Sequence changes in a nanobody designed against FliW

The target was flagellar assembly factor FliW from a Candidatus Pacearchaeota archaeon.

Target sequence: MKVIGFNFNKVSIEKKTEDFKEIKVNAPSIDIRDIKQVKSPVFSMKEDVFEVKFTYSVKYLPDIAEVSLAGSMLLVVDQKVSKELAKEWKNKKVPAEQRLFILNIIVRKATLKAIELEDELNLPTHIHIPTIKEIKDQE

Starting nanobody, numbered sequentially along the chain: EVQLVESGGGLVQTGDSLRLSCAASGSNLSNSVMAWFRQAPGKQRELVARVHNPDDIHYADFAKVRFTISRDTAKQTVYLQMSSLRPEDTAVYYCAVFFGAKTYWGQGTQVTVSS

The two are predicted to dock like this:
Amino acid sequence: MKVIGFNFNKVSIEKKTEDFKEIKVNAPSIDIRDIKQVKSPVFSMKEDVFEVKFTYSVKYLPDIAEVSLAGSMLLVVDQKVSKELAKEWKNKKVPAEQRLFILNIIVRKATLKAIELEDELNLPTHIHIPTIKEIKDQE
Amino acid sequence: EVQLVESGGGLVQTGDSLRLSCAASGSNLSNSVMAWFRQAPGKQRELVARVHNPDDIHYADFAKVRFTISRDTAKQTVYLQMSSLRPEDTAVYYCAVFFGAKTYWGQGTQVTVSS
Repeated sequence: MKVIGFNFNKVSIEKKTEDFKEIKVNAPSIDIRDIKQVKSPVFSMKEDVFEVKFTYSVKYLPDIAEVSLAGSMLLVVDQKVSKELAKEWKNKKVPAEQRLFILNIIVRKATLKAIELEDELNLPTHIHIPTIKEIKDQE
Repeated sequence: EVQLVESGGGLVQTGDSLRLSCAASGSNLSNSVMAWFRQAPGKQRELVARVHNPDDIHYADFAKVRFTISRDTAKQTVYLQMSSLRPEDTAVYYCAVFFGAKTYWGQGTQVTVSS
């Protein structure tokens, strides 16, 4: 299974108030919204292409801010995986191996985008960024 | 909206080389698959080559030895280097891009190889 495209179609952050004493950021909420087979003459008859639509959101409590990302990825799969994905998605399920692969692609791309937006609005990042605690002498 | 403009076609002689270019605009296409197709008179349009990234290139059997596909992601341009051209390579060459679950086509550029 190979990724041949990843694109956001919604990139949104809103800081709802500047006046807060306490802030808590939740773990991101990730959802696979749709899986659909797509066709193109660019690919051979032995290759099936799927479009996977997803969302990724981060909330800053209490009602301080929200990151909302949505997008899609394009996957090239063999016919065996294709049949399994199509079959399981009829029941809104994704087989564990494919689900893990898809979720890791989403997390890798969406975490970076979300952190960029959070930093732009001077919010604490939803993932911990390490701090240098000690600098050694260069001599 | 994705737009594709081919260039570099023309009349050449058997054994010549030719480089086709296709400039893409209207979207950020860094996460796309770019391809060249050709259509000879009286024949169906056929894949010549496609490229996703340097490690993910596919050629049709007739193109494997004599043609090289490459892309410049910064310029959003795909190239087809054709060498040792033969009269049977005479065709309209089309640029294609698969992006956002859709296939986009250029207008085509004529390549004519004379004896």

All structures were modeled, and every effect on binding is a prediction drawn from them rather than a measurement.

The first mutant combined S32F in CDR1 with F99Y in CDR3 and was a poorer predicted binder than the starting design. F32 packed against target G5 and L74, where serine had only grazed I4, but Y99 largely lost the phenylalanine's contact with target N7. The added hydrophobic contact may not have offset that loss, and neither change was kept.

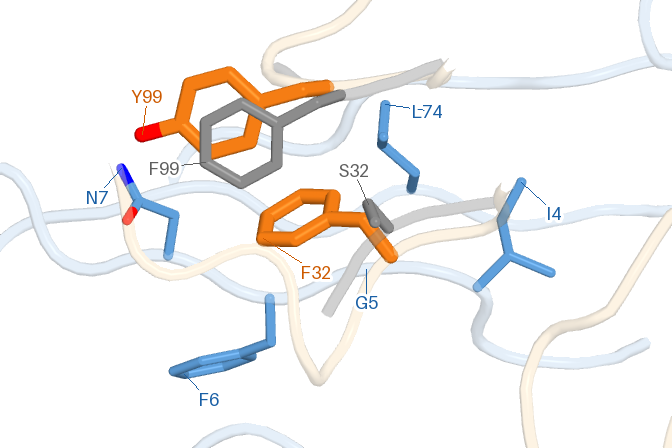
S32F and F99Y near target I4, G5, N7 and L74, with old side chains in gray, new ones in orange and target residues in blue. The close-ups each come from a single predicted structure, whose polar contacts are dashed; the text goes by what most predictions agree on, which may be fewer bonds.

Making V33F and A35W together in CDR1 was predicted to destabilize the complex. F33 extended its contacts from target I4 and F43 to V76, and W35 hydrogen-bonded to the target V42 backbone. However, binder R50 lost its hold on V42, and binder F37 left target P41, suggesting that the larger rings crowded their neighbors.

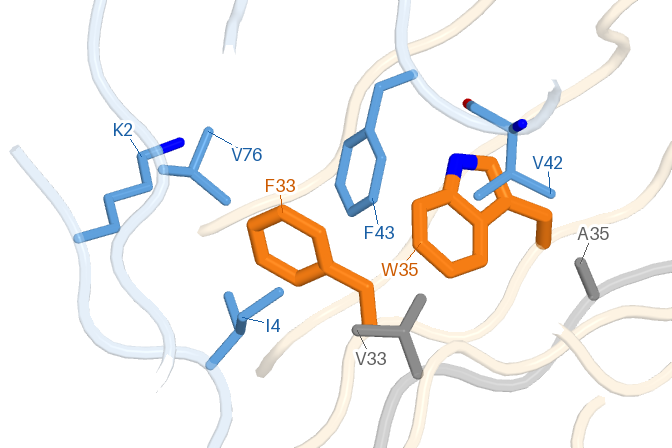
V33F and A35W with target I4, V42, F43 and V76.

The combination of H52Y in CDR2 with F98Y and G100N in CDR3 was expected to help, and it became the working design. Y52 lay along target V3, I4 and G5, where histidine had reached only I4. Y98 kept target S40, F43 and L74 and gained V38, while giving up I4, V42 and V49. N100 had no stable partner, but binder N31 gained a backbone-to-backbone hydrogen bond with target F6 and a hydrogen bond to K109. Closer pairing with this target strand may explain the gain, though no single change could be credited.

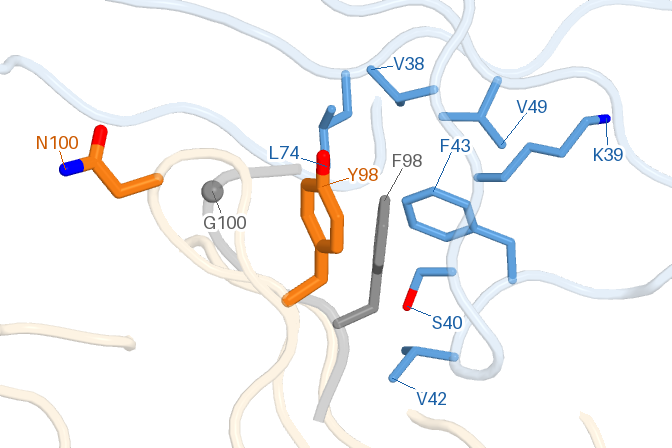
F98Y and G100N with target V38, S40, F43 and L74.

A mutant carrying A35W, Y98M and A101K was a far poorer predicted binder than the working design. It could not be placed reliably on the target, so its contacts offered no explanation. It had given up the ring that packed against target F43 and L74 and added bulk at two small positions, any of which could have contributed.

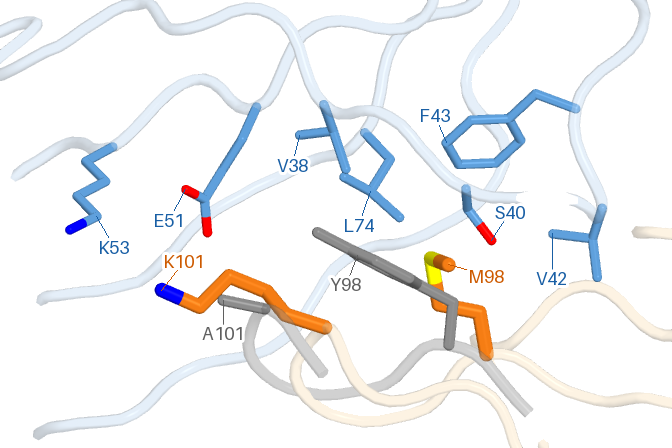
Y98M and A101K with target V38, F43, E51, K53 and L74.

Introducing tryptophans through N31W and D56W was expected to hurt. W31 preserved the backbone pairing with target F6 but replaced the hydrogen bond to K109 with packing. In CDR2, W56 packed on target K2 and I4 at the cost of the salt bridge to K2, and the bridge from binder R50 to target E47 also disappeared. These charged target residues appeared to prefer polar partners.

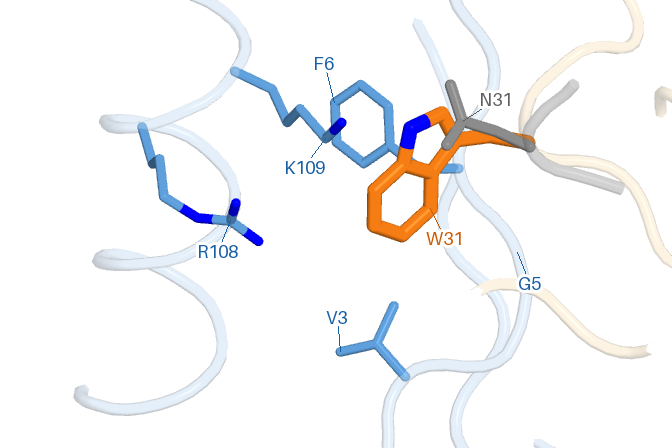
N31W with target G5, F6 and K109.

The CDR3 changes V97A and A101L gave a poorer predicted binder. Position 97 made only marginal contact with target V42 either way. L101 packed against target E51, while binder N31 lost its bond to target K109. Leucine cannot hydrogen-bond to a carboxylate through its side chain, which may have made it a poor neighbor for E51.

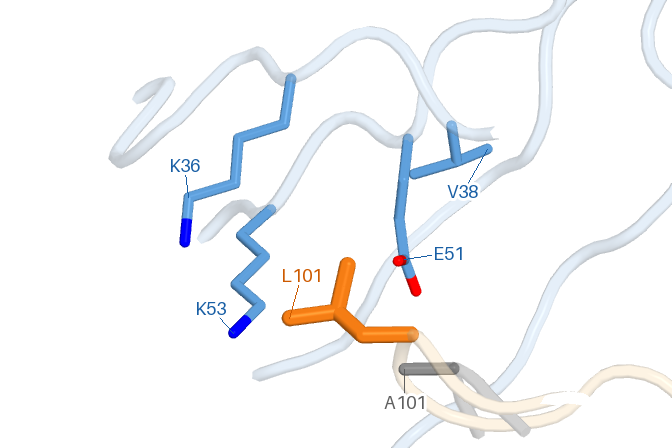
A101L with target K36, V38, E51 and K53.

Together, N28D, R50F and Y98L were predicted to destabilize the complex. Position 28 stayed at the fringe, near target N7. F50 packed on target V42 and F43 but could not replace arginine's salt bridge to E47. L98 lost the tyrosine's contacts with target V38 and F43, and binder T103 lost its hydrogen bond to target S40. Both the charge at 50 and the ring at 98 plausibly mattered.

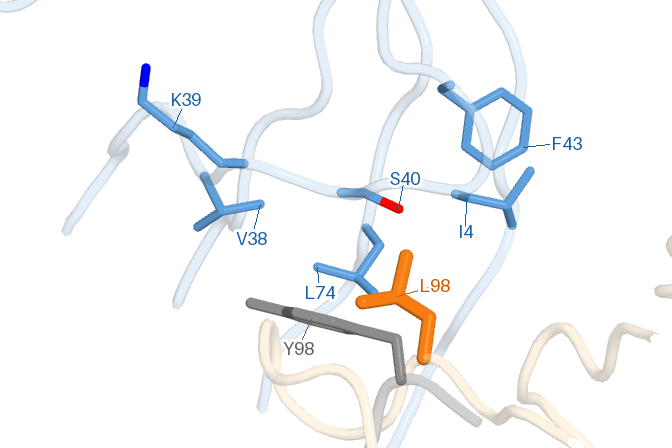
Y98L with target V38, S40, F43 and L74.

Pairing the reversion Y52H with A101D was expected to hurt considerably. H52 hydrogen-bonded to the target I4 backbone but no longer covered V3. D101 formed salt bridges with target K36 and K53, yet also sat close to the negatively charged E51. Repulsion there, or the smaller ring at 52, may have outweighed the new bridges.

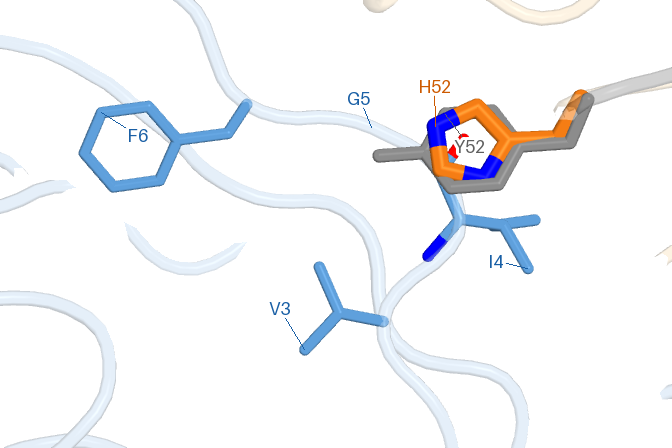
Y52H with target V3, I4, G5 and F6.

With V33H and R50H, the nanobody was a much poorer predicted binder. H33 contacted target I4 and F43 instead of V42, placing a polar ring against hydrophobic side chains. H50 only brushed target V42, S44 and M45 and made no salt bridge to E47, probably because histidine is shorter than arginine and mostly uncharged.

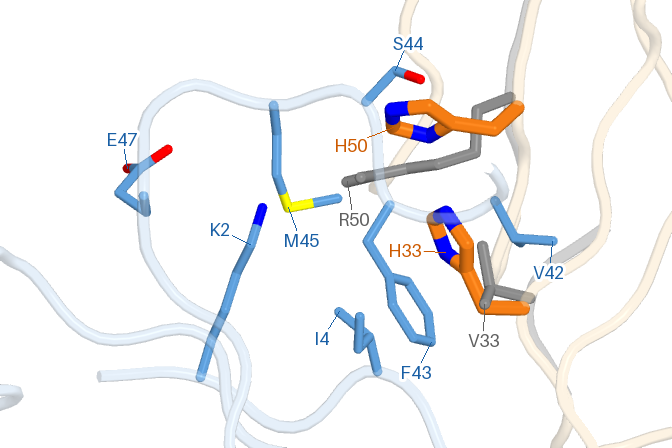
V33H and R50H with target I4, V42, F43, M45 and E47.

Shortening two side chains through N31A and Y98S was predicted to destabilize the complex strongly. A31 lost both the backbone pairing with target F6 and the bond to K109. Of the tyrosine's partners, S98 retained only target F43, and the bridge from binder R50 to target E47 was also lost. The mutant seemed to have weakened polar and hydrophobic anchors at once.

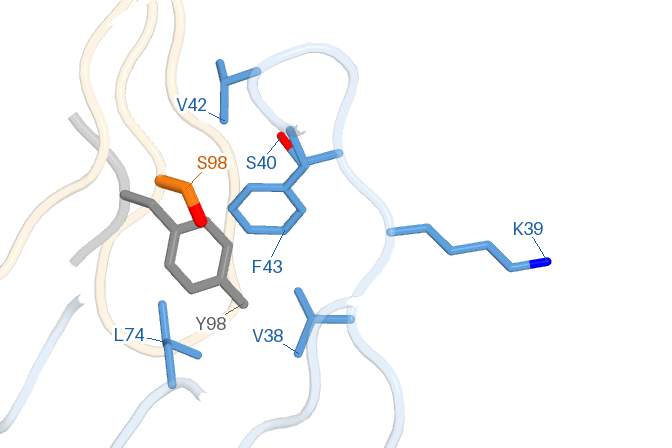
Y98S with target V38, S40, F43 and L74.

The mutant with H58R and A101S was a better predicted binder and replaced the working design. In CDR2, H58 had made no lasting contact, whereas R58 packed on target M45 and formed a salt bridge with E47. S101 hydrogen-bonded to target E51, which alanine had scarcely reached, and binder N31 and S32 gained hydrogen bonds to target N7. Each new side chain gave an acidic target residue a suitable partner, so either could have supplied the benefit.

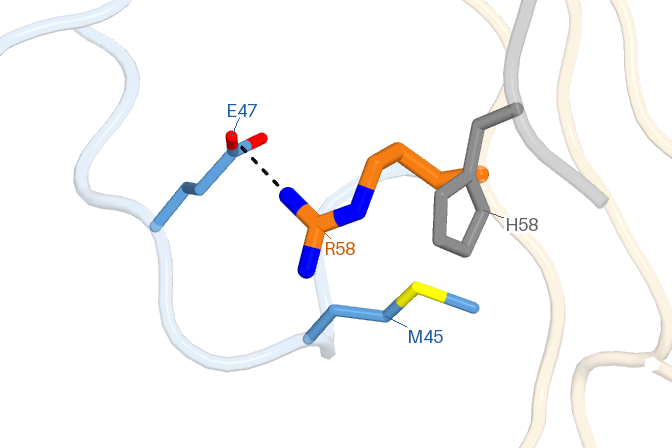
H58R with target M45 and E47.

Adding D56E, Y59P and S101N was expected to hurt. E56 kept the salt bridge to target K2, P59 lost a faint contact with target M45, and N101 bonded to target E51 through a backbone hydrogen bond. The nanobody also shifted on the target, separating binder F37 from target V42 and binder L47 from target M45. Proline may have strained the end of CDR2, although the shift could not be traced to one change.

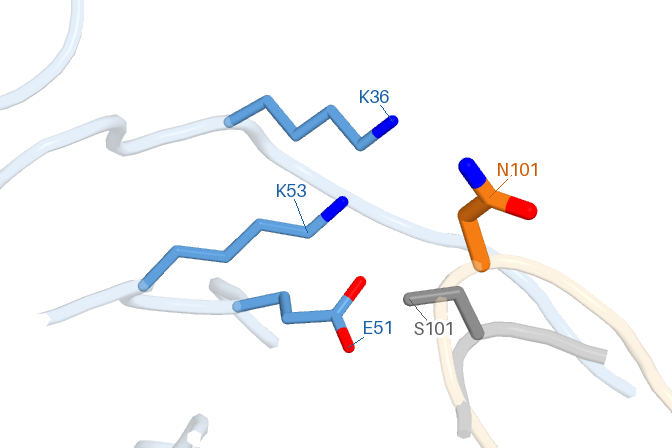
S101N with target K36, E51 and K53.

Y59H and N100L together were predicted to stabilize the complex, and both entered the working design. H59 remained as peripheral to target M45 as tyrosine had been. L100 packed against target N7 and N9, where asparagine had only skimmed N9, and binder S101 added a backbone hydrogen bond to target E51. Leucine's fuller coverage of the strand was the likelier cause, but it was not tested alone.

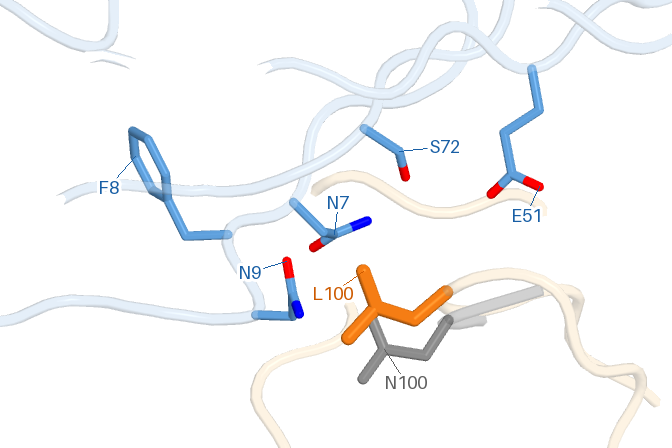
N100L with target N7, F8 and N9.

A mutant bearing V33D and R50K was a far poorer predicted binder. No dependable binding arrangement emerged, so its contacts could not be assessed. Aspartate would put a charge where valine had packed on target I4, V42 and F43, and lysine might not reproduce arginine's geometry at target E47.

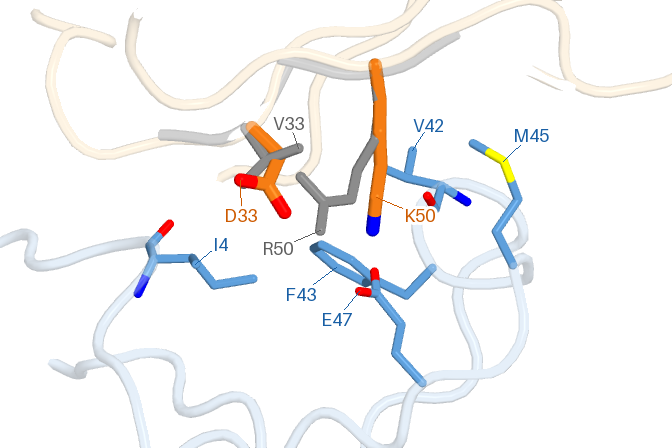
V33D and R50K laid onto the earlier design's pose, with target I4, V42, F43 and E47.

The changes N31D and L100K were predicted to destabilize the complex. D31 kept the bonds to target F6 and gained a salt bridge with K109, while K100 still packed on target N7 and N9 and bonded to the F8 backbone. However, binder N31 and S32 had both bonded to target N7, and those bonds vanished, as did contacts between binder Y98 and target E51. These losses may have outweighed the gains, and the working design was retained.

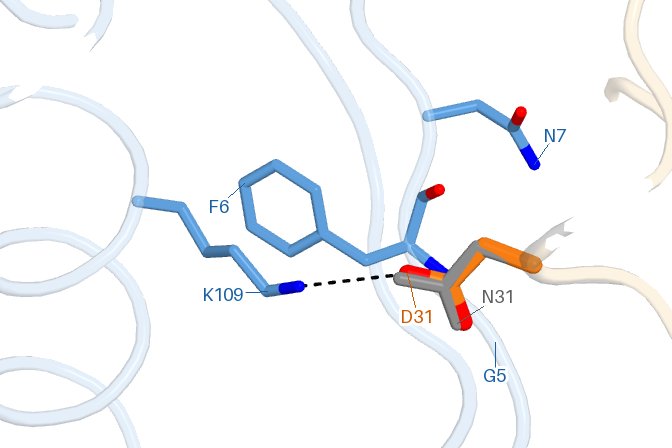
N31D with target G5, F6, N7 and K109.

The best design overall carried H52Y, H58R, Y59H, F98Y, G100L and A101S. It was a far better predicted binder than the starting nanobody, and its interface was modeled with confidence.

Final sequence: EVQLVESGGGLVQTGDSLRLSCAASGSNLSNSVMAWFRQAPGKQRELVARVYNPDDIRHADFAKVRFTISRDTAKQTVYLQMSSLRPEDTAVYYCAVYFLSKTYWGQGTQVTVSS

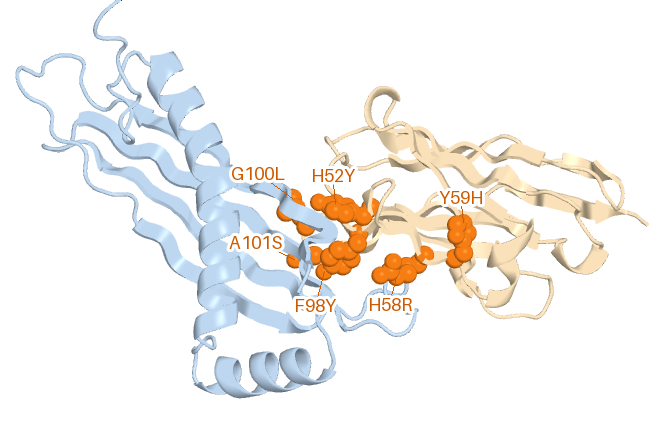
The final complex, with the target in pale blue, the binder in pale orange and side chains that differ from the start as orange spheres.

Because changes were always made in groups, preferences at single positions remained inferences. Along the target strand from I4 to N9, the predictions favored backbone pairing and hydrogen bonds from binder N31 and S32, flanked by packing from Y52, F99 and L100. On the hydrophobic surface around target P41, V42, F43 and L74, they favored small nonpolar residues at binder 33 and 35, the framework rings F37 and W105, and an aromatic residue at 98, where tyrosine also bonded to target E51. The preferred polar partners were binder D56 for target K2, R50 and R58 for target E47, T103 for target S40, and the small, neutral S101 for target E51.

The predictions argued against bulk at binder 33 and 35, polar or charged residues at 33, replacing N31 or R50, removing the ring at 98, and placing anything larger than serine or charged at 101. New contacts were generally not expected to help when they came at the cost of these anchors.